Designing an antibody around a tyrosine on a DUF2795 protein

A tyrosine sat near the end of a helix in the target, a DUF2795 domain-containing protein from Planosporangium, with a histidine and a glutamine nearby and a short loop just beyond. The binder facing it was an antibody Fv. All structures and binding effects described here were computed by a model, not measured.

The target: MTLDAFLDHVYQYHGQERLARVDIHRAAVTADLPADQLAILDGLPEGEYSQDEAAEALRQVPELLSPGDTGTTPSRSGASDQA

The starting Fv: VH: QVQLQESGPGLVKPSETLSLTCTVSGGSISNKSDIWGWIRQPPGKGLEWIGSIFYDGVTYYNPSLKSRVTISVDTSKNQFSLKMNSMTAADTAVYYCARLRKVNPGSGSRNSGNTFDYWGQGTLVTVSS VL: QSALTQPPSVSGAPGQRVAISCTGSSANIGAGQAVHWYQQLPRTAPKLLIYGNSNRASGVPDRFSGSQSGTSASLVITGLQPEDEADYFCQSLDLSLVAIVFGTGTKVTVL

Predicted complex (target, then binder):
Amino acid sequence: MTLDAFLDHVYQYHGQERLARVDIHRAAVTADLPADQLAILDGLPEGEYSQDEAAEALRQVPELLSPGDTGTTPSRSGASDQA
Amino acid sequence: QVQLQESGPGLVKPSETLSLTCTVSGGSISNKSDIWGWIRQPPGKGLEWIGSIFYDGVTYYNPSLKSRVTISVDTSKNQFSLKMNSMTAADTAVYYCARLRKVNPGSGSRNSGNTFDYWGQGTLVTVSS
Amino acid sequence: QSALTQPPSVSGAPGQRVAISCTGSSANIGAGQAVHWYQQLPRTAPKLLIYGNSNRASGVPDRFSGSQSGTSASLVITGLQPEDEADYFCQSLDLSLVAIVFGTGTKVTVL
Repeated sequence: MTLDAFLDHVYQYHGQERLARVDIHRAAVTADLPADQLAILDGLPEGEYSQDEAAEALRQVPELLSPGDTGTTPSRSGASDQA
Repeated sequence: QVQLQESGPGLVKPSETLSLTCTVSGGSISNKSDIWGWIRQPPGKGLEWIGSIFYDGVTYYNPSLKSRVTISVDTSKNQFSLKMNSMTAADTAVYYCARLRKVNPGSGSRNSGNTFDYWGQGTLVTVSS
Repeated sequence: QSALTQPPSVSGAPGQRVAISCTGSSANIGAGQAVHWYQQLPRTAPKLLIYGNSNRASGVPDRFSGSQSGTSASLVITGLQPEDEADYFCQSLDLSLVAIVFGTGTKVTVL
């Protein structure tokens, strides 16, 4: 199951527009997502997310972790509403 | 308009597998807005959610039953099914299929959630030797 | 061990008020998960009565009302009628179990 499909199911199953990080993560563990996808979810900052916000944030986590494999430490300060 | 009907045997021997099918009419099980559930009720007792399935086969199960329950969907027949292994007398119950759907997600309701809005009539399953 | 606990029975005379509690925890009602209520008349399937804590389903009389506070919810029937004699179940989502949970059920008897 892809992360996008997982997000579709978890938001529909909860019936809520916004979910806390901890609830998204617990649902992912319950859904037996692969360890590499769970690691991406661990990179999600604390907060509440709409489905679109979660999808965007999760898409950015691998880019922050592996831009050219330089070992660059990701910065979270630029991960949100920056124009 | 949406109608659900349970079908399957009314009598199961101890240790055997229960197999039930829910036929959906008046709507499509492939509708992404809908989740399909199984609920049971032992005679004179309360309701227990067994599990639910999405159109694409993704399932959520009651943790207390997960080890012996399988729910599946057959979109070509507009049906979904329940298998429950290792039946005992404690599993004697009326078994319901039902549609789980988000109710009225409109403004003013912070916690709309999902409800079971259409239910089958239920089928009694007795586990007896 | 039920995630949502209800009194086994309540009773009242016609015209009286009865209240049914649904007691949950910080993992379900206390986490902001809505409570829904179902009425089950004898030998019938349950029917949705109240959704989203306090909203009446279509066709449900005004004498039924729901509320939520803290980790608990309540269903109140005012002006009790003989046809209200039924079983009543609350339902919510438990976030720690990632599971739909029903209350233990309450039989309403009209005296």

Numbering runs sequentially along each chain rather than by an antibody scheme. Antibody residues are marked heavy or light, and unmarked residues belong to the target.

At the start, the tyrosine, Tyr13, was surrounded by heavy Trp49, Phe54 and Tyr60 and light Leu93, Val98 and Ile100. Heavy CDR-H1 met Gln12, CDR-H2 covered His9, and CDR-H3 reached the loop at Gly15. Light CDR-L3 also lay against a second helix, from Asp23 to Thr30. Each design was compared with the template, the best sequence up to that point.

The first design combined heavy Asp56Lys with heavy Asn111Gly and underperformed badly in silico. Heavy Asp56, in CDR-H2, had hydrogen-bonded to His9, while heavy Asn111, in CDR-H3, had no stable contact. Lysine reverses the charge and cannot accept a hydrogen bond, and glycine loosens a loop. Either could have hurt, but the complex could not be modelled reliably enough to tell.

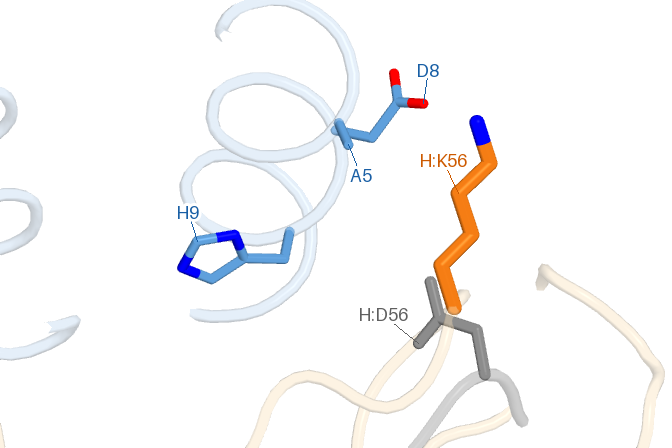
Heavy Asp56Lys near Asp8 and His9, with the old side chain gray, the new one orange and the target's residues blue. Dashes in these pictures mark polar contacts in a single prediction; the description keeps to bonds found in a majority of the models.

Heavy Asp56His with heavy Tyr60His also underperformed by a wide margin. These CDR-H2 positions had supplied a hydrogen bond to His9 and packing against Tyr13, and no dependable binding mode emerged without the original residues. Losing the carboxylate, or placing a smaller, more polar ring beside Tyr13, may have been responsible.

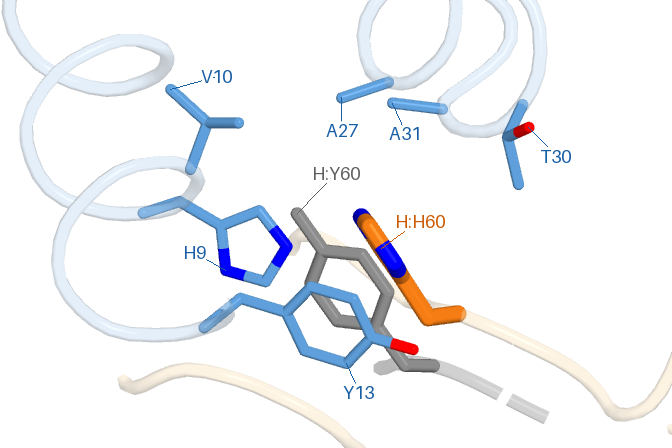
Heavy Tyr60His among His9, Tyr13, Ala27 and Thr30.

Heavy Asn111Arg performed on a par with the template and was not kept. Where the asparagine had made no lasting contact, the arginine only grazed Gln16, apparently too little to matter.

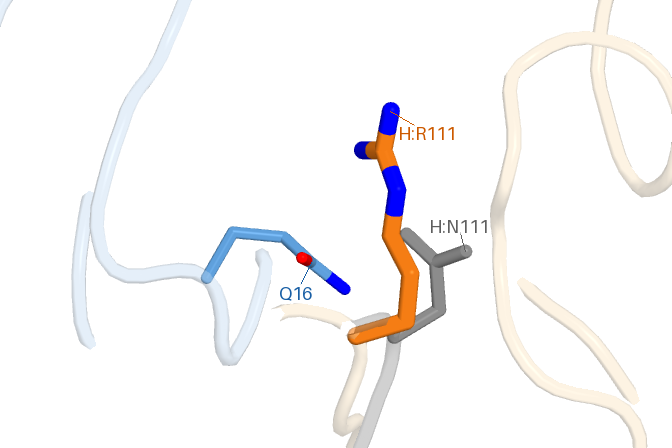
Heavy Asn111Arg beside Gln16.

With heavy Tyr60Phe, the design strongly outperformed the starting Fv in silico and became the template. Both rings packed against Tyr13, and the only chemical difference was a hydroxyl. Burying a hydroxyl without a good partner is costly, so the plain ring may have suited this spot better. Elsewhere, heavy Asp56 added packing against His9, and light Gln33 formed hydrogen bonds to Gln16 and the His14 backbone, although heavy Lys102 left Gly15.

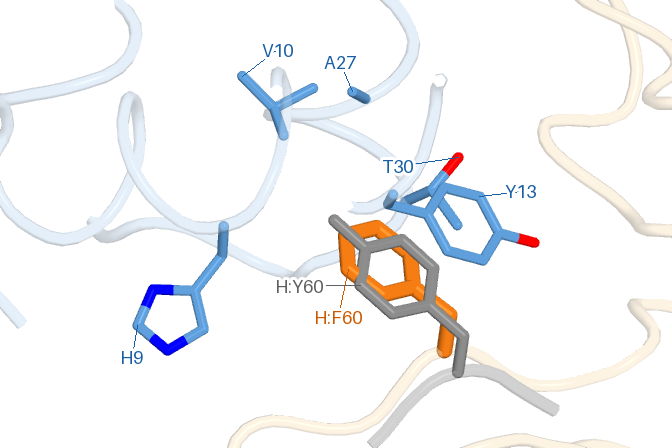
Heavy Tyr60Phe with His9, Val10, Tyr13, Ala27 and Thr30.

Light Gln33Arg and light Leu93Phe together outperformed that template, and both were carried forward. In CDR-L1, the arginine traded the glutamine's hydrogen bonds for packing against Gln16. In CDR-L3, the phenylalanine lay against Tyr13 and His14 as the leucine had, perhaps offering those rings a broader surface. Heavy Lys102 returned to Gly15 and the heavy Ser112 backbone bonded to Gln16, while heavy Lys32 and Ser33 lost their backbone bonds to Gln12. Neither substitution was tested alone, so the credit belonged to the pair.

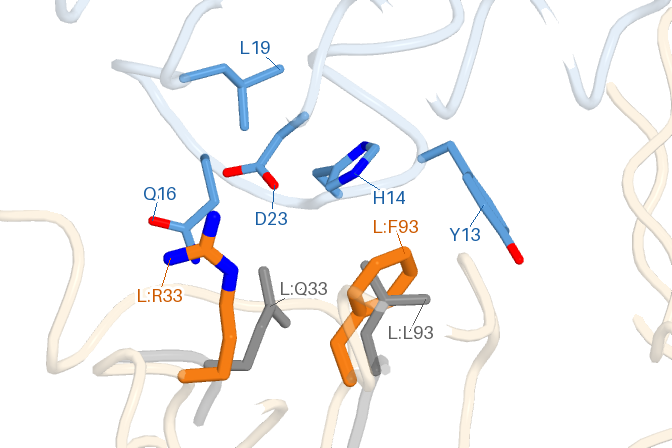
Light Gln33Arg and light Leu93Phe with Tyr13, His14, Gln16, Leu19 and Asp23.

Pairing heavy Val58Phe with heavy Leu100Arg left performance about level, so the template stayed. The CDR-H2 valine had touched only His9, whereas the larger phenylalanine also reached Met1, Phe6 and Ala31. In CDR-H3, the arginine replaced a leucine that had no regular contact and bonded to the Tyr13 backbone. However, heavy Asn114 lost its own bond to that backbone, and contacts with Gly15 and Gln16 disappeared. Gains and losses may have cancelled.

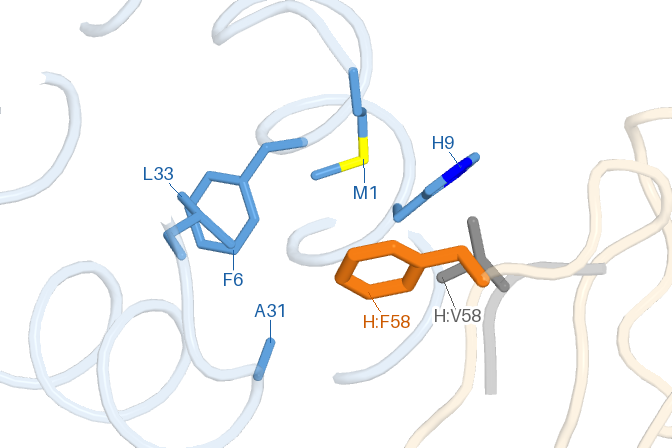
Heavy Val58Phe among Met1, Phe6, His9 and Ala31.

Heavy Phe60Leu underperformed sharply in silico. The leucine still touched Tyr13, but heavy Trp49 no longer did, and the backbone bond from light Val98 to Tyr13 was lost. So was a bond from heavy Lys66 to the Thr30 backbone. A greasy side chain was apparently not enough here, and the flat ring may have held the surrounding contacts in place.

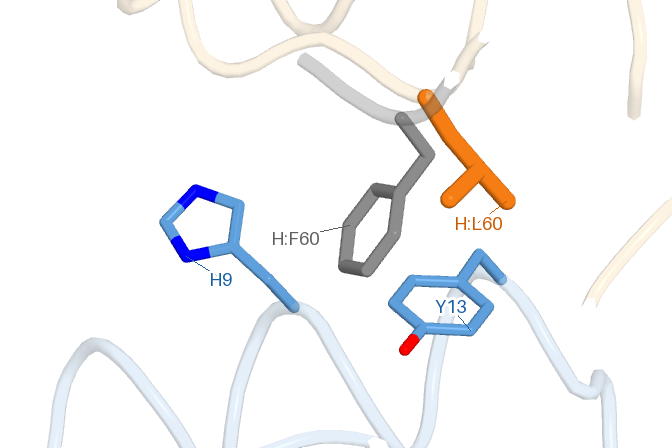
Heavy Phe60Leu beside His9 and Tyr13.

A design carrying heavy Leu100Arg and heavy Arg110Gly heavily underperformed the template. The new arginine again bonded to the Tyr13 backbone, while heavy position 110 had no persistent contact before or after. Heavy Lys102, Ser112 and Gly113 all lost their hold on Gly15 or Gln16, suggesting that CDR-H3 had shifted against the target's loop.

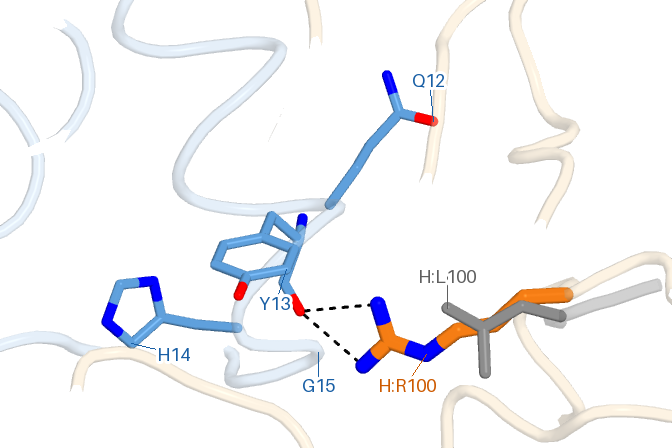
Heavy Leu100Arg near Gln12, Tyr13, His14 and Gly15.

On its own, heavy Leu100Arg also underperformed greatly in silico. Its bond to the Tyr13 backbone came at the expense of the one from heavy Asn114, along with contacts to Gly15 and Gln16. A long, charged side chain probably disturbed a loop that was already well placed. Because this substitution was so costly alone, the earlier level result implied that heavy Val58Phe had compensated for it, although that phenylalanine was never tested by itself.

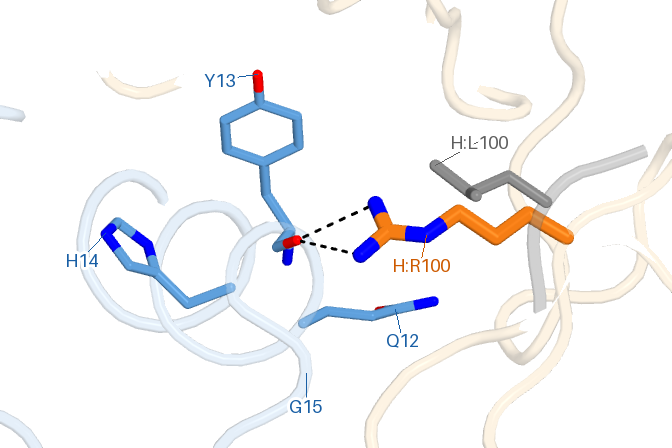
The single substitution heavy Leu100Arg with Gln12, Tyr13, His14 and Gly15.

Heavy Phe60Met plus heavy Asn114Asp underperformed severely, and the predicted placement on the target became uncertain. Methionine removed the ring that had packed against Tyr13. The CDR-H3 asparagine had bonded to the backbone of Gln12 and Tyr13, and aspartate lacks the amide needed to donate hydrogen bonds to backbone carbonyls. Both were plausible causes, and this design could not separate them.

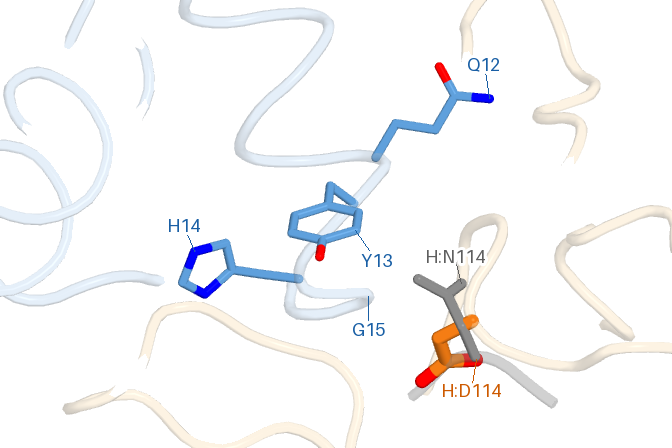
Heavy Asn114Asp near Gln12, Tyr13, His14 and Gly15.

Trimming a CDR-H1 side chain with heavy Ile35Val gave a design that underperformed in silico. Valine still packed against Gln12, and heavy Lys32 and Ser33 even regained their backbone bonds to it. The contacts did not explain the drop, though one carbon fewer may have meant a looser fit.

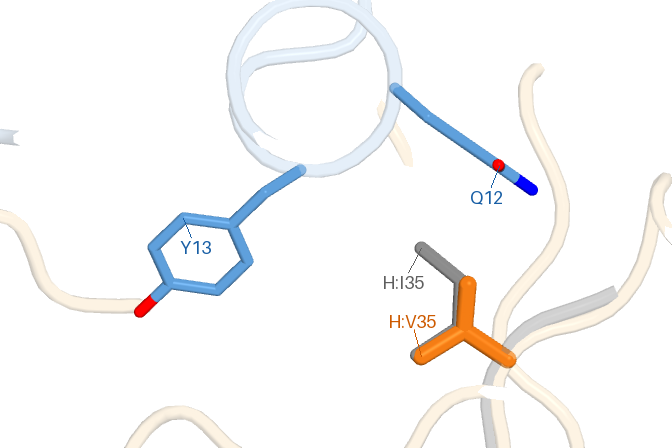
Heavy Ile35Val beside Gln12 and Tyr13.

Heavy Asp56Leu with heavy Gly106Asn underperformed by a large margin. The leucine kept neither the aspartate's hydrogen bond nor its packing with His9. In CDR-H3, the glycine's backbone bond to Glu17 vanished, possibly because asparagine favored a different loop shape. New contacts, including a bond from heavy Asn104 to Glu17, evidently did not make up the difference.

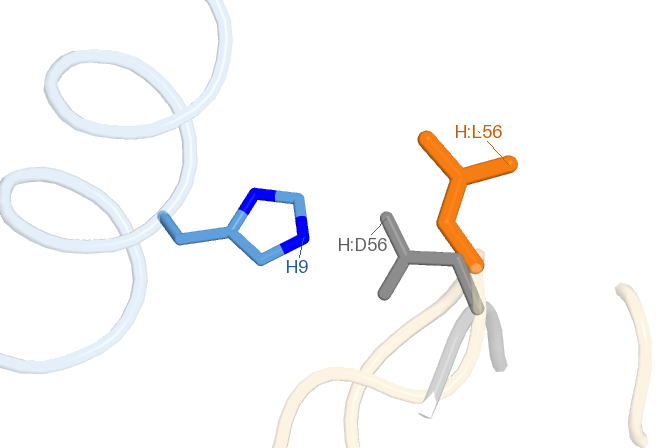
Heavy Asp56Leu beside His9.

The combination of heavy Phe54Gln and light Ser96Asp roughly matched the template and was set aside. The CDR-H2 phenylalanine had packed against His9, Gln12 and Tyr13. Glutamine gave up Tyr13 but kept the others and hydrogen-bonded to both, while heavy Asp56 lost its bond to His9. In CDR-L3, the aspartate turned a glancing contact with Arg26 into a salt bridge. The new polar contacts may have just offset what was lost.

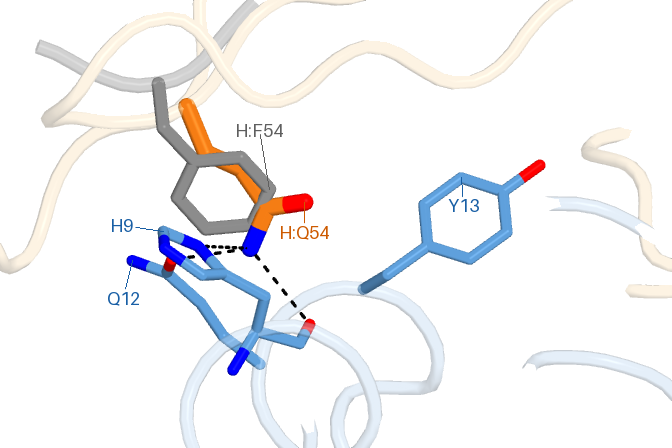
Heavy Phe54Gln with His9, Gln12 and Tyr13.

Light Ile100Pro made no clear difference in silico and was not adopted. The CDR-L3 isoleucine only brushed Tyr13 in this template, whereas the proline packed against it, as did light Val98. The position seemed to tolerate a compact ring without gaining from it.

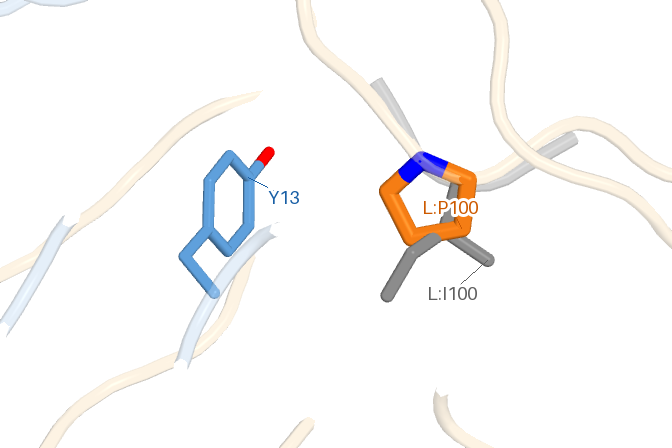
Light Ile100Pro beside Tyr13.

Heavy Ser112Leu together with light Ala99Val underperformed the template. The CDR-H3 serine had bonded to Gln16 through its backbone, but the leucine made only faint contact with Gly15 and Gln16. In CDR-L3, valine skimmed Tyr13 just as alanine had. The lost hydrogen bond was the more visible explanation, though the substitutions were not tried separately.

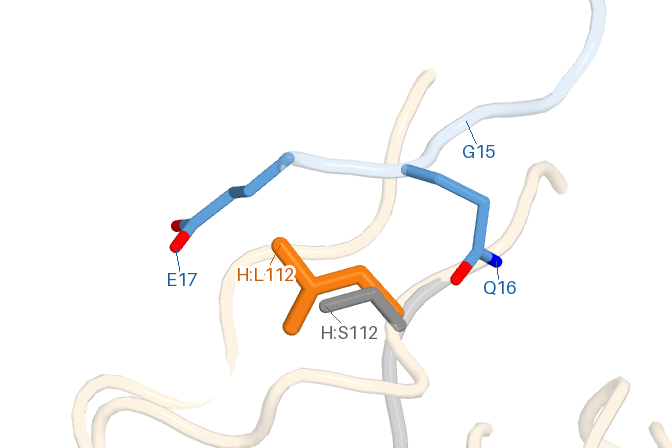
Heavy Ser112Leu near Gly15, Gln16 and Glu17.

The best design overall carried heavy Tyr60Phe, light Gln33Arg and light Leu93Phe. It far outperformed the starting Fv in silico, and its interface was predicted with confidence.

The final Fv: VH: QVQLQESGPGLVKPSETLSLTCTVSGGSISNKSDIWGWIRQPPGKGLEWIGSIFYDGVTFYNPSLKSRVTISVDTSKNQFSLKMNSMTAADTAVYYCARLRKVNPGSGSRNSGNTFDYWGQGTLVTVSS VL: QSALTQPPSVSGAPGQRVAISCTGSSANIGAGRAVHWYQQLPRTAPKLLIYGNSNRASGVPDRFSGSQSGTSASLVITGLQPEDEADYFCQSFDLSLVAIVFGTGTKVTVL

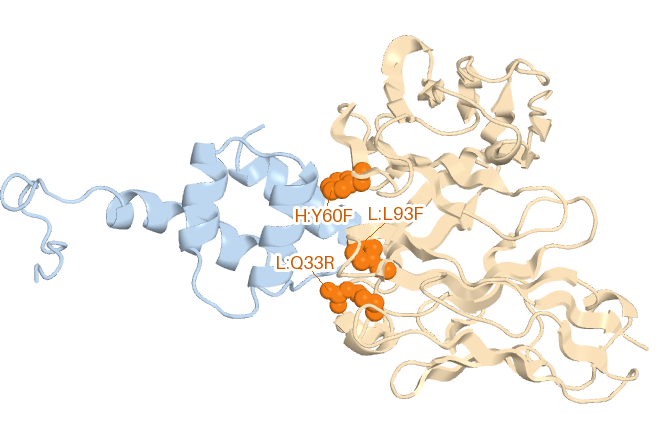
The final complex, with the target pale blue, the binder pale orange and side chains that differ from the start as orange spheres.

For this target, the predictions favored a largely aromatic enclosure around Tyr13. The clearest preference was phenylalanine at heavy 60, where tyrosine and leucine both did much worse. Heavy Trp49 and Phe54 and light Phe93 lined the same site, with light Phe93 favored as a pair with light Arg33 against Gln16. Light Leu95 and Val98 covered the second helix. Along the first, the predictions preferred isoleucine to valine at heavy 35 and supported keeping heavy Asp56 near His9, although its replacements were only tested alongside other substitutions.

From Gln12 to Glu17, the favored design relied on hydrogen bonds involving backbone atoms, made by heavy Gly106, Ser109, Ser112, Gly113 and Asn114, all small or polar residues. The predictions argued for preserving that arrangement, for keeping the plain ring at heavy 60, and against arginine at heavy 100, whose new hydrogen bond came at the cost of existing contacts.